The target is an iron-sulfur cluster assembly accessory protein from a Gammaproteobacteria bacterium.

Target sequence: MLTITADAAAFIRQSAEQGNAQGLSLRVAAQRKESGEIEYAIGFDEATDDDIEFKTADVKVIVSPVYADLLQNCVMDYAEITPGERRIIFMNPNDPAYVPPTNVSGDVPQK

Starting nanobody, numbered sequentially along the chain: EVQLVESGGGLVQAGGSLRLSCVASGITSDNTSLAWYRQPPGNERDWVATIGEKIKFYADSVKGRFTVSRDNAKNTLYLQMNSLEPEDTATYYCWDFGRAIWGQGTLVTVSS

Predicted starting complex, target first:
């Protein structure tokens, strides 16, 4: 199941207000590329009868059953990638491009 | 600093076609989603289409008629609009979801 961090949820709600989409759900789409990596697309949309609908971090989310398995155990975050640059990122164990944080480097994990 | 500029709007008769462009100044090569929205006169801004790298999805009202695409070498987002209807009349905006920025919009008017 896809989950969304508090930081990502706050950003999504701000984006919904700016785009006048507060009554819509967040659509998260995924596709496995020929490389084996996963491509993502996100936006606001209305749910259809075929969508999987759920709520995480007070955000209504829709995904298609066609690709829902690609998002299993995925965490969507809004993080500073470099100083001054924030973006939505996907921490997805199903994605070969994902490198999980190392917690043996002397940093204290927050979980 | 990233800025988005839409172009290609104009007056077109019902059944006609238009192609909108949105040029981004800046880098959009990561997993940033780009989208088209539209605001009909006197109405709320409605989502139209979204494109990731190659994944595309569309509002039901435009499915089969509109095609979104992008050219990363030109930092340009496109919306091909076919079989236009008067209900498609709106100011069309491009949106960079990852950075939460809008373009200034381009007006499309579809006459009956």
């Amino acid at each position: 199941m896809l989950t969304i961090t508090a930081d990502a949820a706050a950003f999504i709600r701000q984006s919904a207000e700016q785009g006048n989409a507060q009554g819509l759900s967040l659509r998260v789409a995924a596709q496995r590329k020929e490389s084996g990596e996963i491509e993502y697309a996100i936006g606001f949309d209305e749910a259809t009868d075929d969508d999987i609908e759920f709520k995480t971090a007070d955000v209504k989310v829709i995904v298609s059953p066609v690709y829902a398995d690609l998002l299993q155990n995925c965490v969507m975050d809004y993080a500073e990638i470099t100083p001054g640059e924030r973006r939505i990122i996907f921490m997805n164990p199903n994605d070969p491009a994902y490198v999980p944080p190392t917690n043996v480097s002397g940093d204290v994990p927050q979980k | 600093e990233v800025q988005l500029v839409e172009s290609g709007g104009g007056l077109v008769q019902a059944g006609g076609s238009l192609r909108l462009s949105c040029v981004a100044s800046g880098i959009t090569s990561d997993n940033t989603s780009l989208a088209w929205y539209r605001q009909p006169p006197g109405n709320e801004r409605d989502w139209v289409a979204t494109i990731g790298e190659k994944i595309k999805f569309y509002a039901d009202s435009v499915k089969g008629r509109f095609t979104v695409s992008r050219d990363n070498a030109k930092n340009t987002l496109y919306l091909q609009m076919n079989s236009l209807e008067p209900e498609d009349t709106a100011t069309y905006y491009c949106w960079d979801f990852g950075r939460a920025i809008w373009g200034q919009g381009t007006l499309v008017t579809v006459s009956s």

Every structure and every change in binding described here comes from computer prediction, with nothing measured at the bench.

Q: What does T32N do in the nanobody's CDR1?

A: It is predicted to be harmless, with no real gain either. Neither threonine nor asparagine makes a steady contact with the target from this position, so the swap has little to act on. The starting sequence remains the working design.

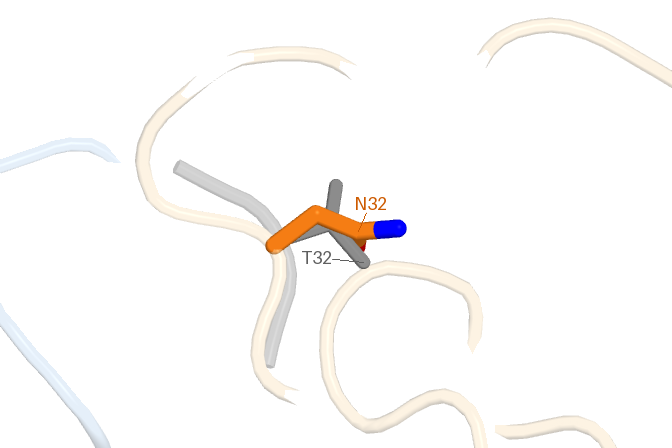
T32N, with no target residue near enough to draw; close-ups show old side chains in gray, new ones in orange and target residues in blue. The close-ups each come from a single predicted structure, whose polar contacts are dashed; the text goes by what most predictions agree on, which may be fewer bonds.

Q: How about F57L in CDR2, together with W95H and R99Y in CDR3?

A: The trio is predicted to improve binding. H95 forms a hydrogen bond to S15 on a target helix, where tryptophan only packed. R99 had a salt bridge to target E85 but sat near the like charge of target R87. Y99 hydrogen bonds to E85 and packs against both, plausibly keeping a polar link without the repulsion.

L57 only grazes the target, whereas phenylalanine lay against its R27, A41, I42 and G43. Elsewhere, the binder's Y37 gains a hydrogen bond to the backbone of target F44. The credit cannot be divided, and all three changes enter the working design.

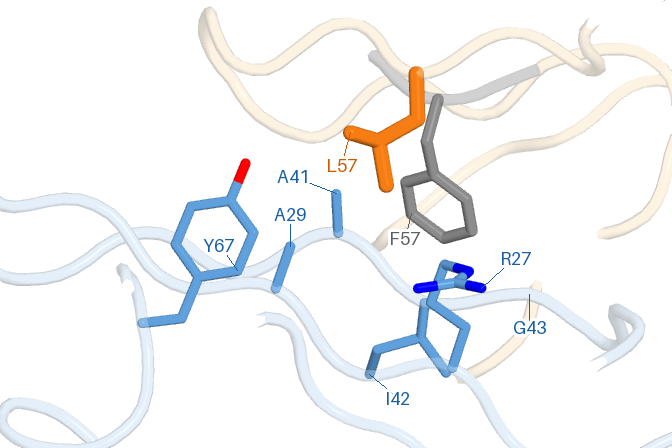
F57L beside target R27, A29, A41, I42, G43 and Y67.

Q: What happens with S33I in CDR1?

A: The result is a large predicted loss. The binder's S33 nestles against A41 and I42 on a target strand and hydrogen bonds to the I42 backbone. With isoleucine, the nanobody cannot be placed reliably on the target. A bulkier side chain without a hydroxyl probably suits this spot poorly, so serine stays.

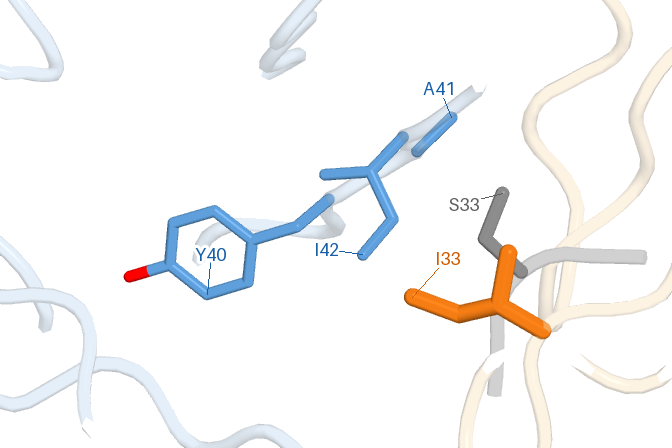
S33I next to target Y40, A41 and I42.

Q: And S33T at the same position?

A: This also scores far below the working design. Threonine still packs on target A41 and I42, but the hydrogen bond is gone even though it has a hydroxyl. Other contacts shift too, with the binder's T50 leaving target A41 and its F97 leaving target M76. The extra methyl may keep the hydroxyl from lining up with the backbone. Serine is retained.

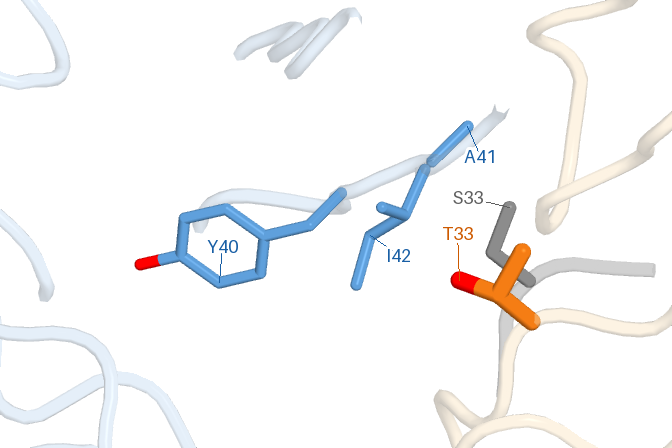
S33T with target Y40, A41 and I42.

Q: What comes of combining S29W and S33Y in CDR1, I55Y in CDR2 and F97V in CDR3?

A: The set is predicted to impair binding severely, and no dependable model of the complex emerges. S29 had only brushed target R87, but the others were well engaged. S33 held its hydrogen bond, I55 lay across the target strands around A30 and A41, and F97 sat among the target's hydrophobic I12, L26, I42, M76 and I88. Large rings could crowd positions 33 and 55, while valine could underfill 97. No single culprit can be named, and the set is dropped.

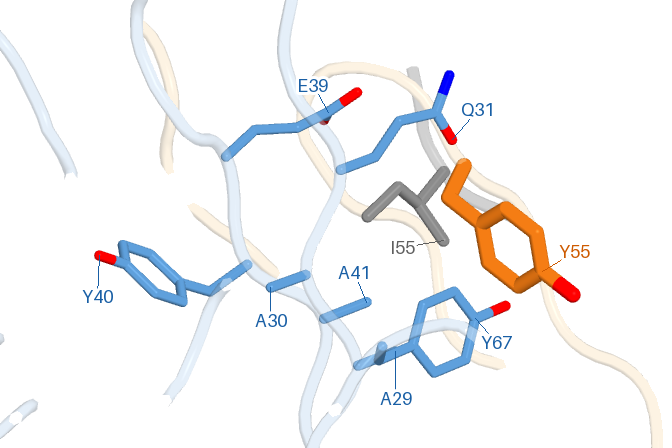
I55Y, with the variant laid onto the earlier design's pose, near target A29, A30, Q31, E39, Y40, A41 and Y67.

Q: What about T28N in CDR1, with I55E and F97R?

A: These score far below the working design and are discarded. T28 had hydrogen bonded to target E85, but what replaces that bond is unknown because the variant's placement is too uncertain. Glutamate at 55 would bring a negative charge near target E39, and arginine at 97 would push a charge into a hydrophobic patch. Either could be costly, though this trial does not separate them.

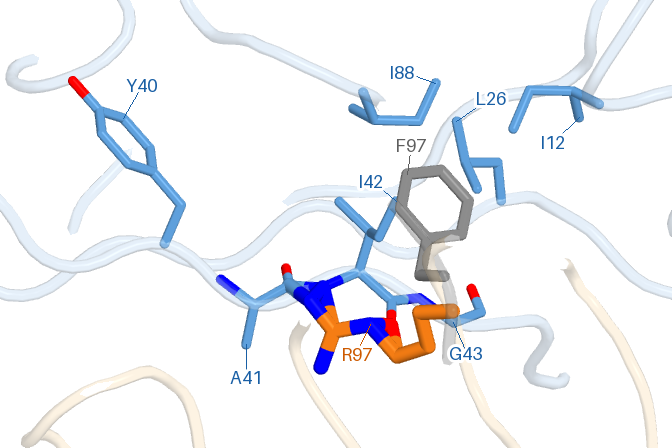
F97R among target I12, L26, Y40, A41, I42, G43 and I88.

Q: How does K54T in CDR2 fare?

A: It is predicted to be helpful. Lysine hydrogen bonded to target E39 only through its own backbone, with no salt bridge despite the opposite charges. Threonine keeps that bond and adds one from its side chain, and the binder's L57 now packs on target Y67. A short hydroxyl side chain seems better placed here than a long, flexible cation. T54 joins the working design.

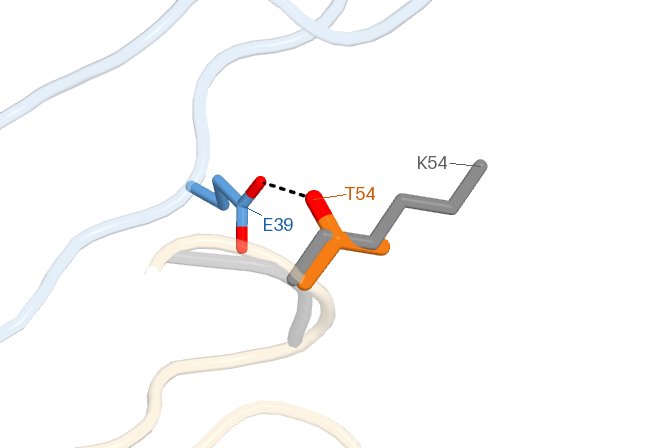
K54T and target E39.

Q: Back in CDR1, what does T32S do?

A: It brings a predicted gain and is carried forward. In the working design, T32 makes only glancing contact with target R87, whereas serine hydrogen bonds to it. Shedding the methyl may free the hydroxyl to turn toward the arginine. Asparagine made no such bond here, although it was tried in the starting sequence.

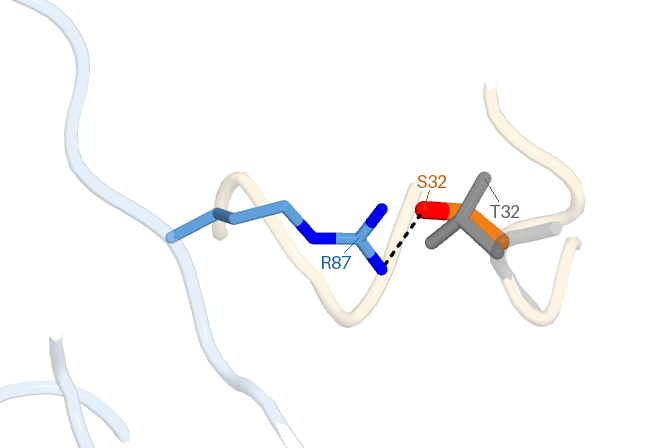
T32S and target R87.

Q: What is the effect of E53W in CDR2?

A: It is predicted to be very harmful. The binder's E53 forms a salt bridge with target K33. Tryptophan keeps the backbone hydrogen bond to target E39 and packs against that residue, but it cannot supply the charge pair. The binder's T50 also loses its hold on target A41 and I42, including a hydrogen bond. The lost charge and the added bulk may both matter, and glutamate stays.

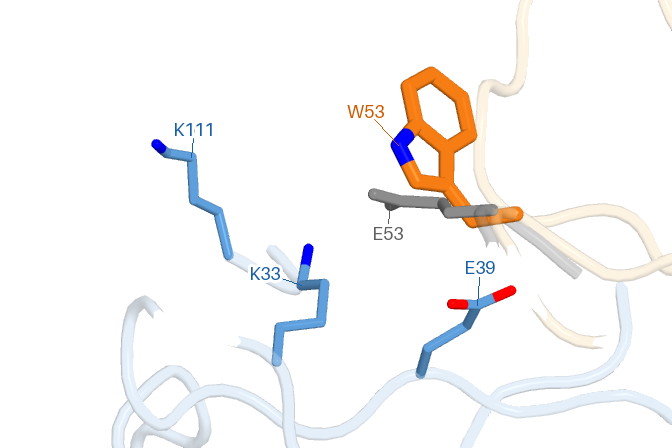
E53W near target K33, E39 and K111.

Q: What happens with G98Y in CDR3?

A: The variant scores above the working design and replaces it. Glycine offered only a backbone-to-backbone hydrogen bond with target I88. Tyrosine preserves it and lays a ring against target R87, I88 and F90. That added packing along the strand likely explains the gain, which comes even though the binder's S33 packs less against target I42.

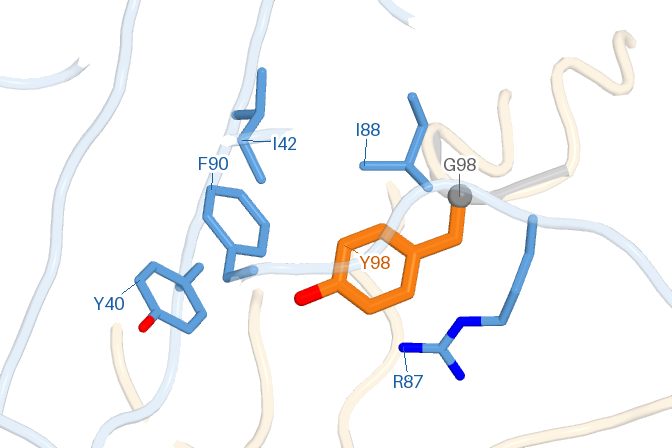
G98Y with target Y40, I42, R87, I88 and F90.

Q: How do I55L, H95W and Y98S work together?

A: They produce a large predicted loss. S98 keeps the backbone bond to target I88 and hydrogen bonds to target R87, but gives up the ring's packing on I88 and F90. W95 still bonds to target S15 while pressing against target I42 and F44. L55 trades target Y40 for A29 and Y67. Losing the ring is a reasonable suspect, as is the extra bulk at 95, but neither is isolated. None of the changes is kept.

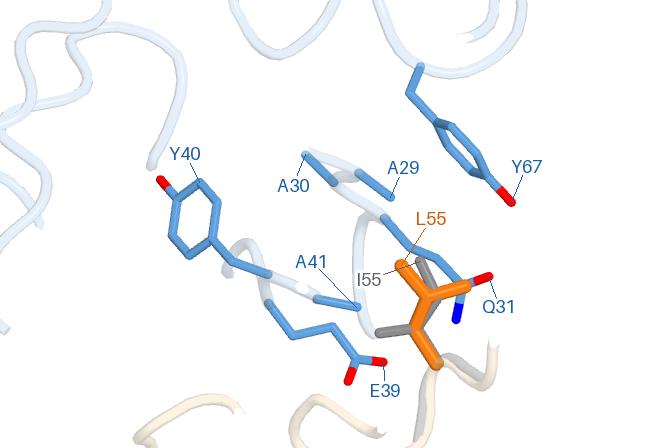
I55L against target A29, A30, Q31, E39, Y40, A41 and Y67.

Q: What if I55L comes with S29N, N31G and E53D?

A: This combination is predicted to improve binding, and all four changes are adopted. L55 again reaches target A29 and Y67, suggesting that leucine alone did not cause the previous loss. D53 preserves the salt bridge to target K33 with a shorter side chain. In CDR1, S29 and N31 had merely skimmed target R87, and their replacements make no lasting contact. The binder's S33 regains its packing on target I42. Which change drives the gain remains open.

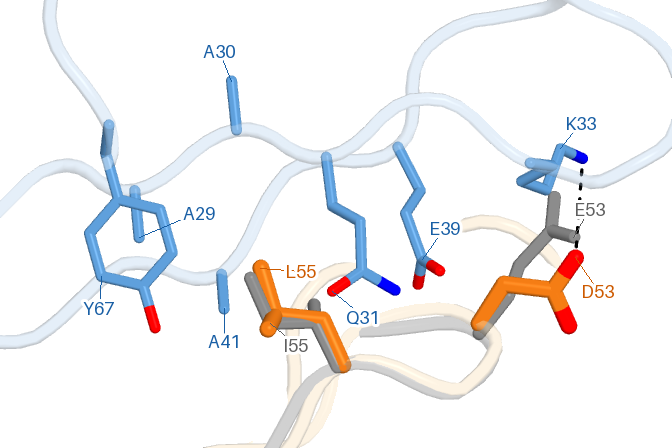
I55L and E53D with target A29, A30, Q31, K33, E39, A41 and Y67.

Q: What do Y98D, Y99G and A100L do to CDR3?

A: Together they are predicted to impair binding sharply. D98 loses both the ring's packing and the backbone bond to target I88, and it forms no salt bridge with nearby target R87. G99 lets go of target E85 and R87. L100 extends alanine's contact with target F11 and S15 to Q14 and Q18, but that apparently cannot make up for the other losses, which include the binder's T50 bond to target I42. The working design stands.

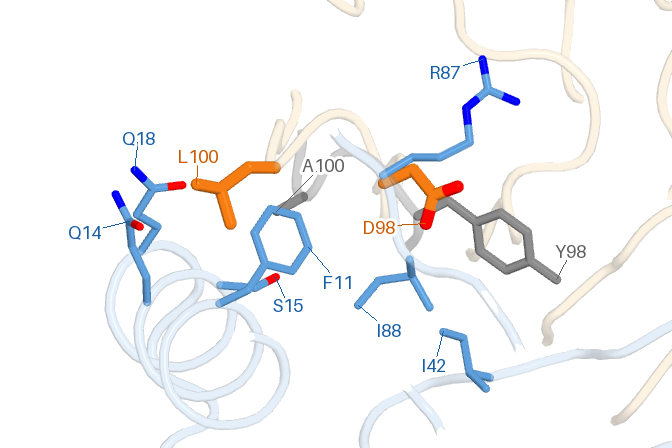
Y98D and A100L near target F11, Q14, S15, Q18, I42, R87 and I88.

Q: How does the design respond to S33A, L57K, Y99Q and A100R?

A: It scores far below the working design, with no trustworthy binding arrangement to inspect. Alanine removes the hydroxyl that bonded to the backbone of target I42, and glutamine replaces the ring lying on target E85 and R87. Lysine and arginine put charges where L57 packed on target A29, A41 and Y67 and where A100 met target F11 and S15. Any of these could contribute, and all are set aside.

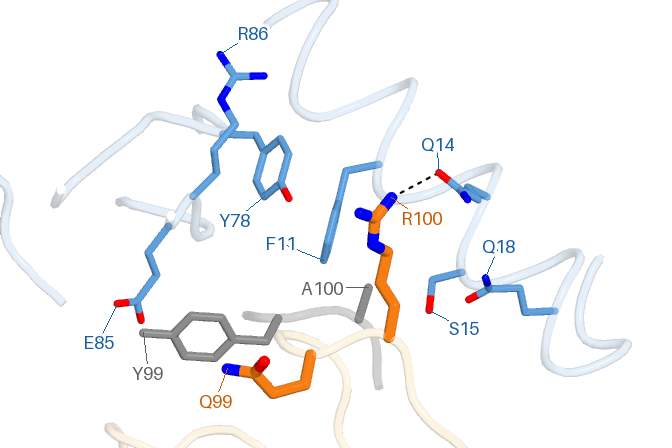
A100R and Y99Q near target F11, Q14, S15, Q18, Y78, E85 and R86.

Q: What does Y99I do on its own?

A: It is predicted to be harmless, scoring about level with the working design. Isoleucine loses the hydrogen bond to target E85 and sits only loosely by target F11, R86 and R87. The contacts do not explain why this costs so little, but the tyrosine's bond appears dispensable. With no gain on offer, Y99 stays.

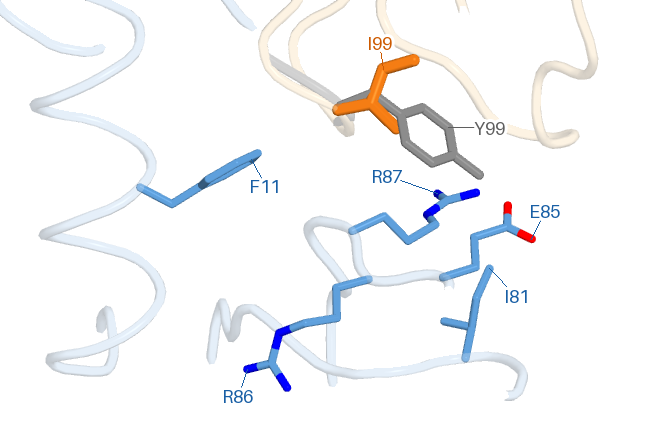
Y99I beside target F11, I81, E85, R86 and R87.

Q: What results from D30S in CDR1, with H95W, Y98F and Y99R?

A: The outcome is a large predicted loss. Position 30 has no steady target contact either way, and F98 reproduces the tyrosine's contacts. R99 sits near the like charge of target R87, this time without the salt bridge to target E85 that it had at the start. W95 keeps the bond to target S15 and again presses on target F44. Repulsion at 99 and bulk at 95 are the likelier causes, though neither is tested alone. The changes are not kept.

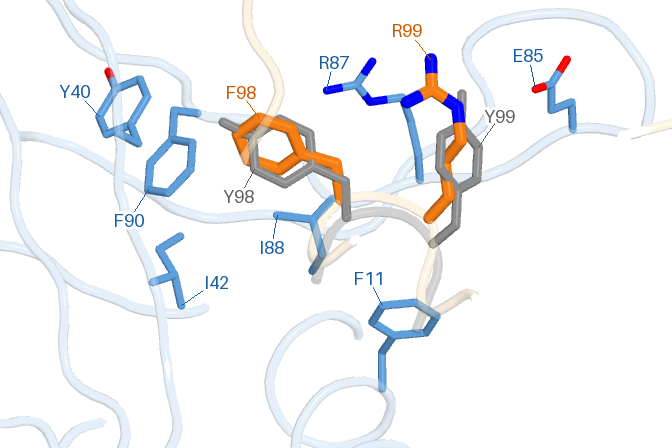
Y98F and Y99R with target F11, Y40, I42, E85, R87, I88 and F90.

The best design overall is the working design left standing. It carries S29N, N31G, T32S, E53D, K54T, I55L, F57L, W95H, G98Y and R99Y, and it scores far above the starting nanobody, with a confidently modelled interface.

Final sequence: EVQLVESGGGLVQAGGSLRLSCVASGITNDGSSLAWYRQPPGNERDWVATIGDTLKLYADSVKGRFTVSRDNAKNTLYLQMNSLEPEDTATYYCHDFYYAIWGQGTLVTVSS

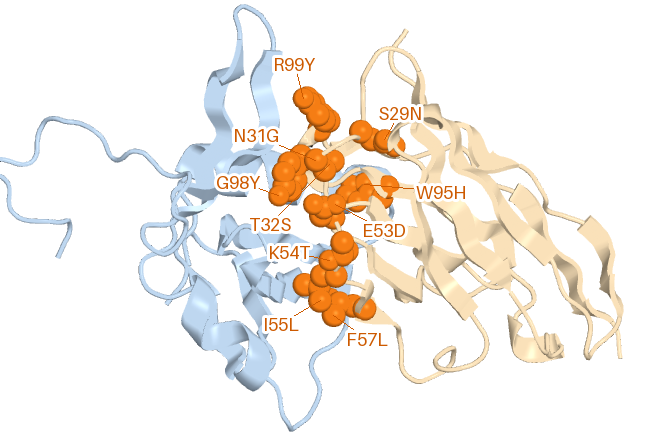
The whole final complex, with the target in pale blue, the binder in pale orange and side chains that differ from the start as orange spheres.

So what does this target want from a binder? Along the target strand from E39 to I42, the predictions favor small hydroxyl side chains: serine at binder position 33 and threonine at 50 and 54. They also favor an acid at 53 to pair with target K33, and aliphatic side chains at 55 and 57 to cover target A29, A41 and Y67. Serine at 32 is preferred to threonine, apparently for its reach to target R87.

In CDR3, the favored designs place phenylalanine at 97 in the hydrophobic patch around target L26 and I42, and an aromatic ring at 98 against target R87, I88 and F90. Histidine at 95 and alanine at 100 meet the target helix at S15, while 99 accepts tyrosine or isoleucine. The binder's framework Y37, R45 and W102 add hydrogen bonds to the target's backbone, though they were never varied.

The clearest things to avoid, by these predictions, are enlarging S33, even to threonine, and trading the acid at 53 for a bulky ring. On the weaker evidence of combined changes, the predictions also disfavor charges at 55, 57, 97 or 100, small side chains at 97 or 98, tryptophan at 95 and arginine at 99.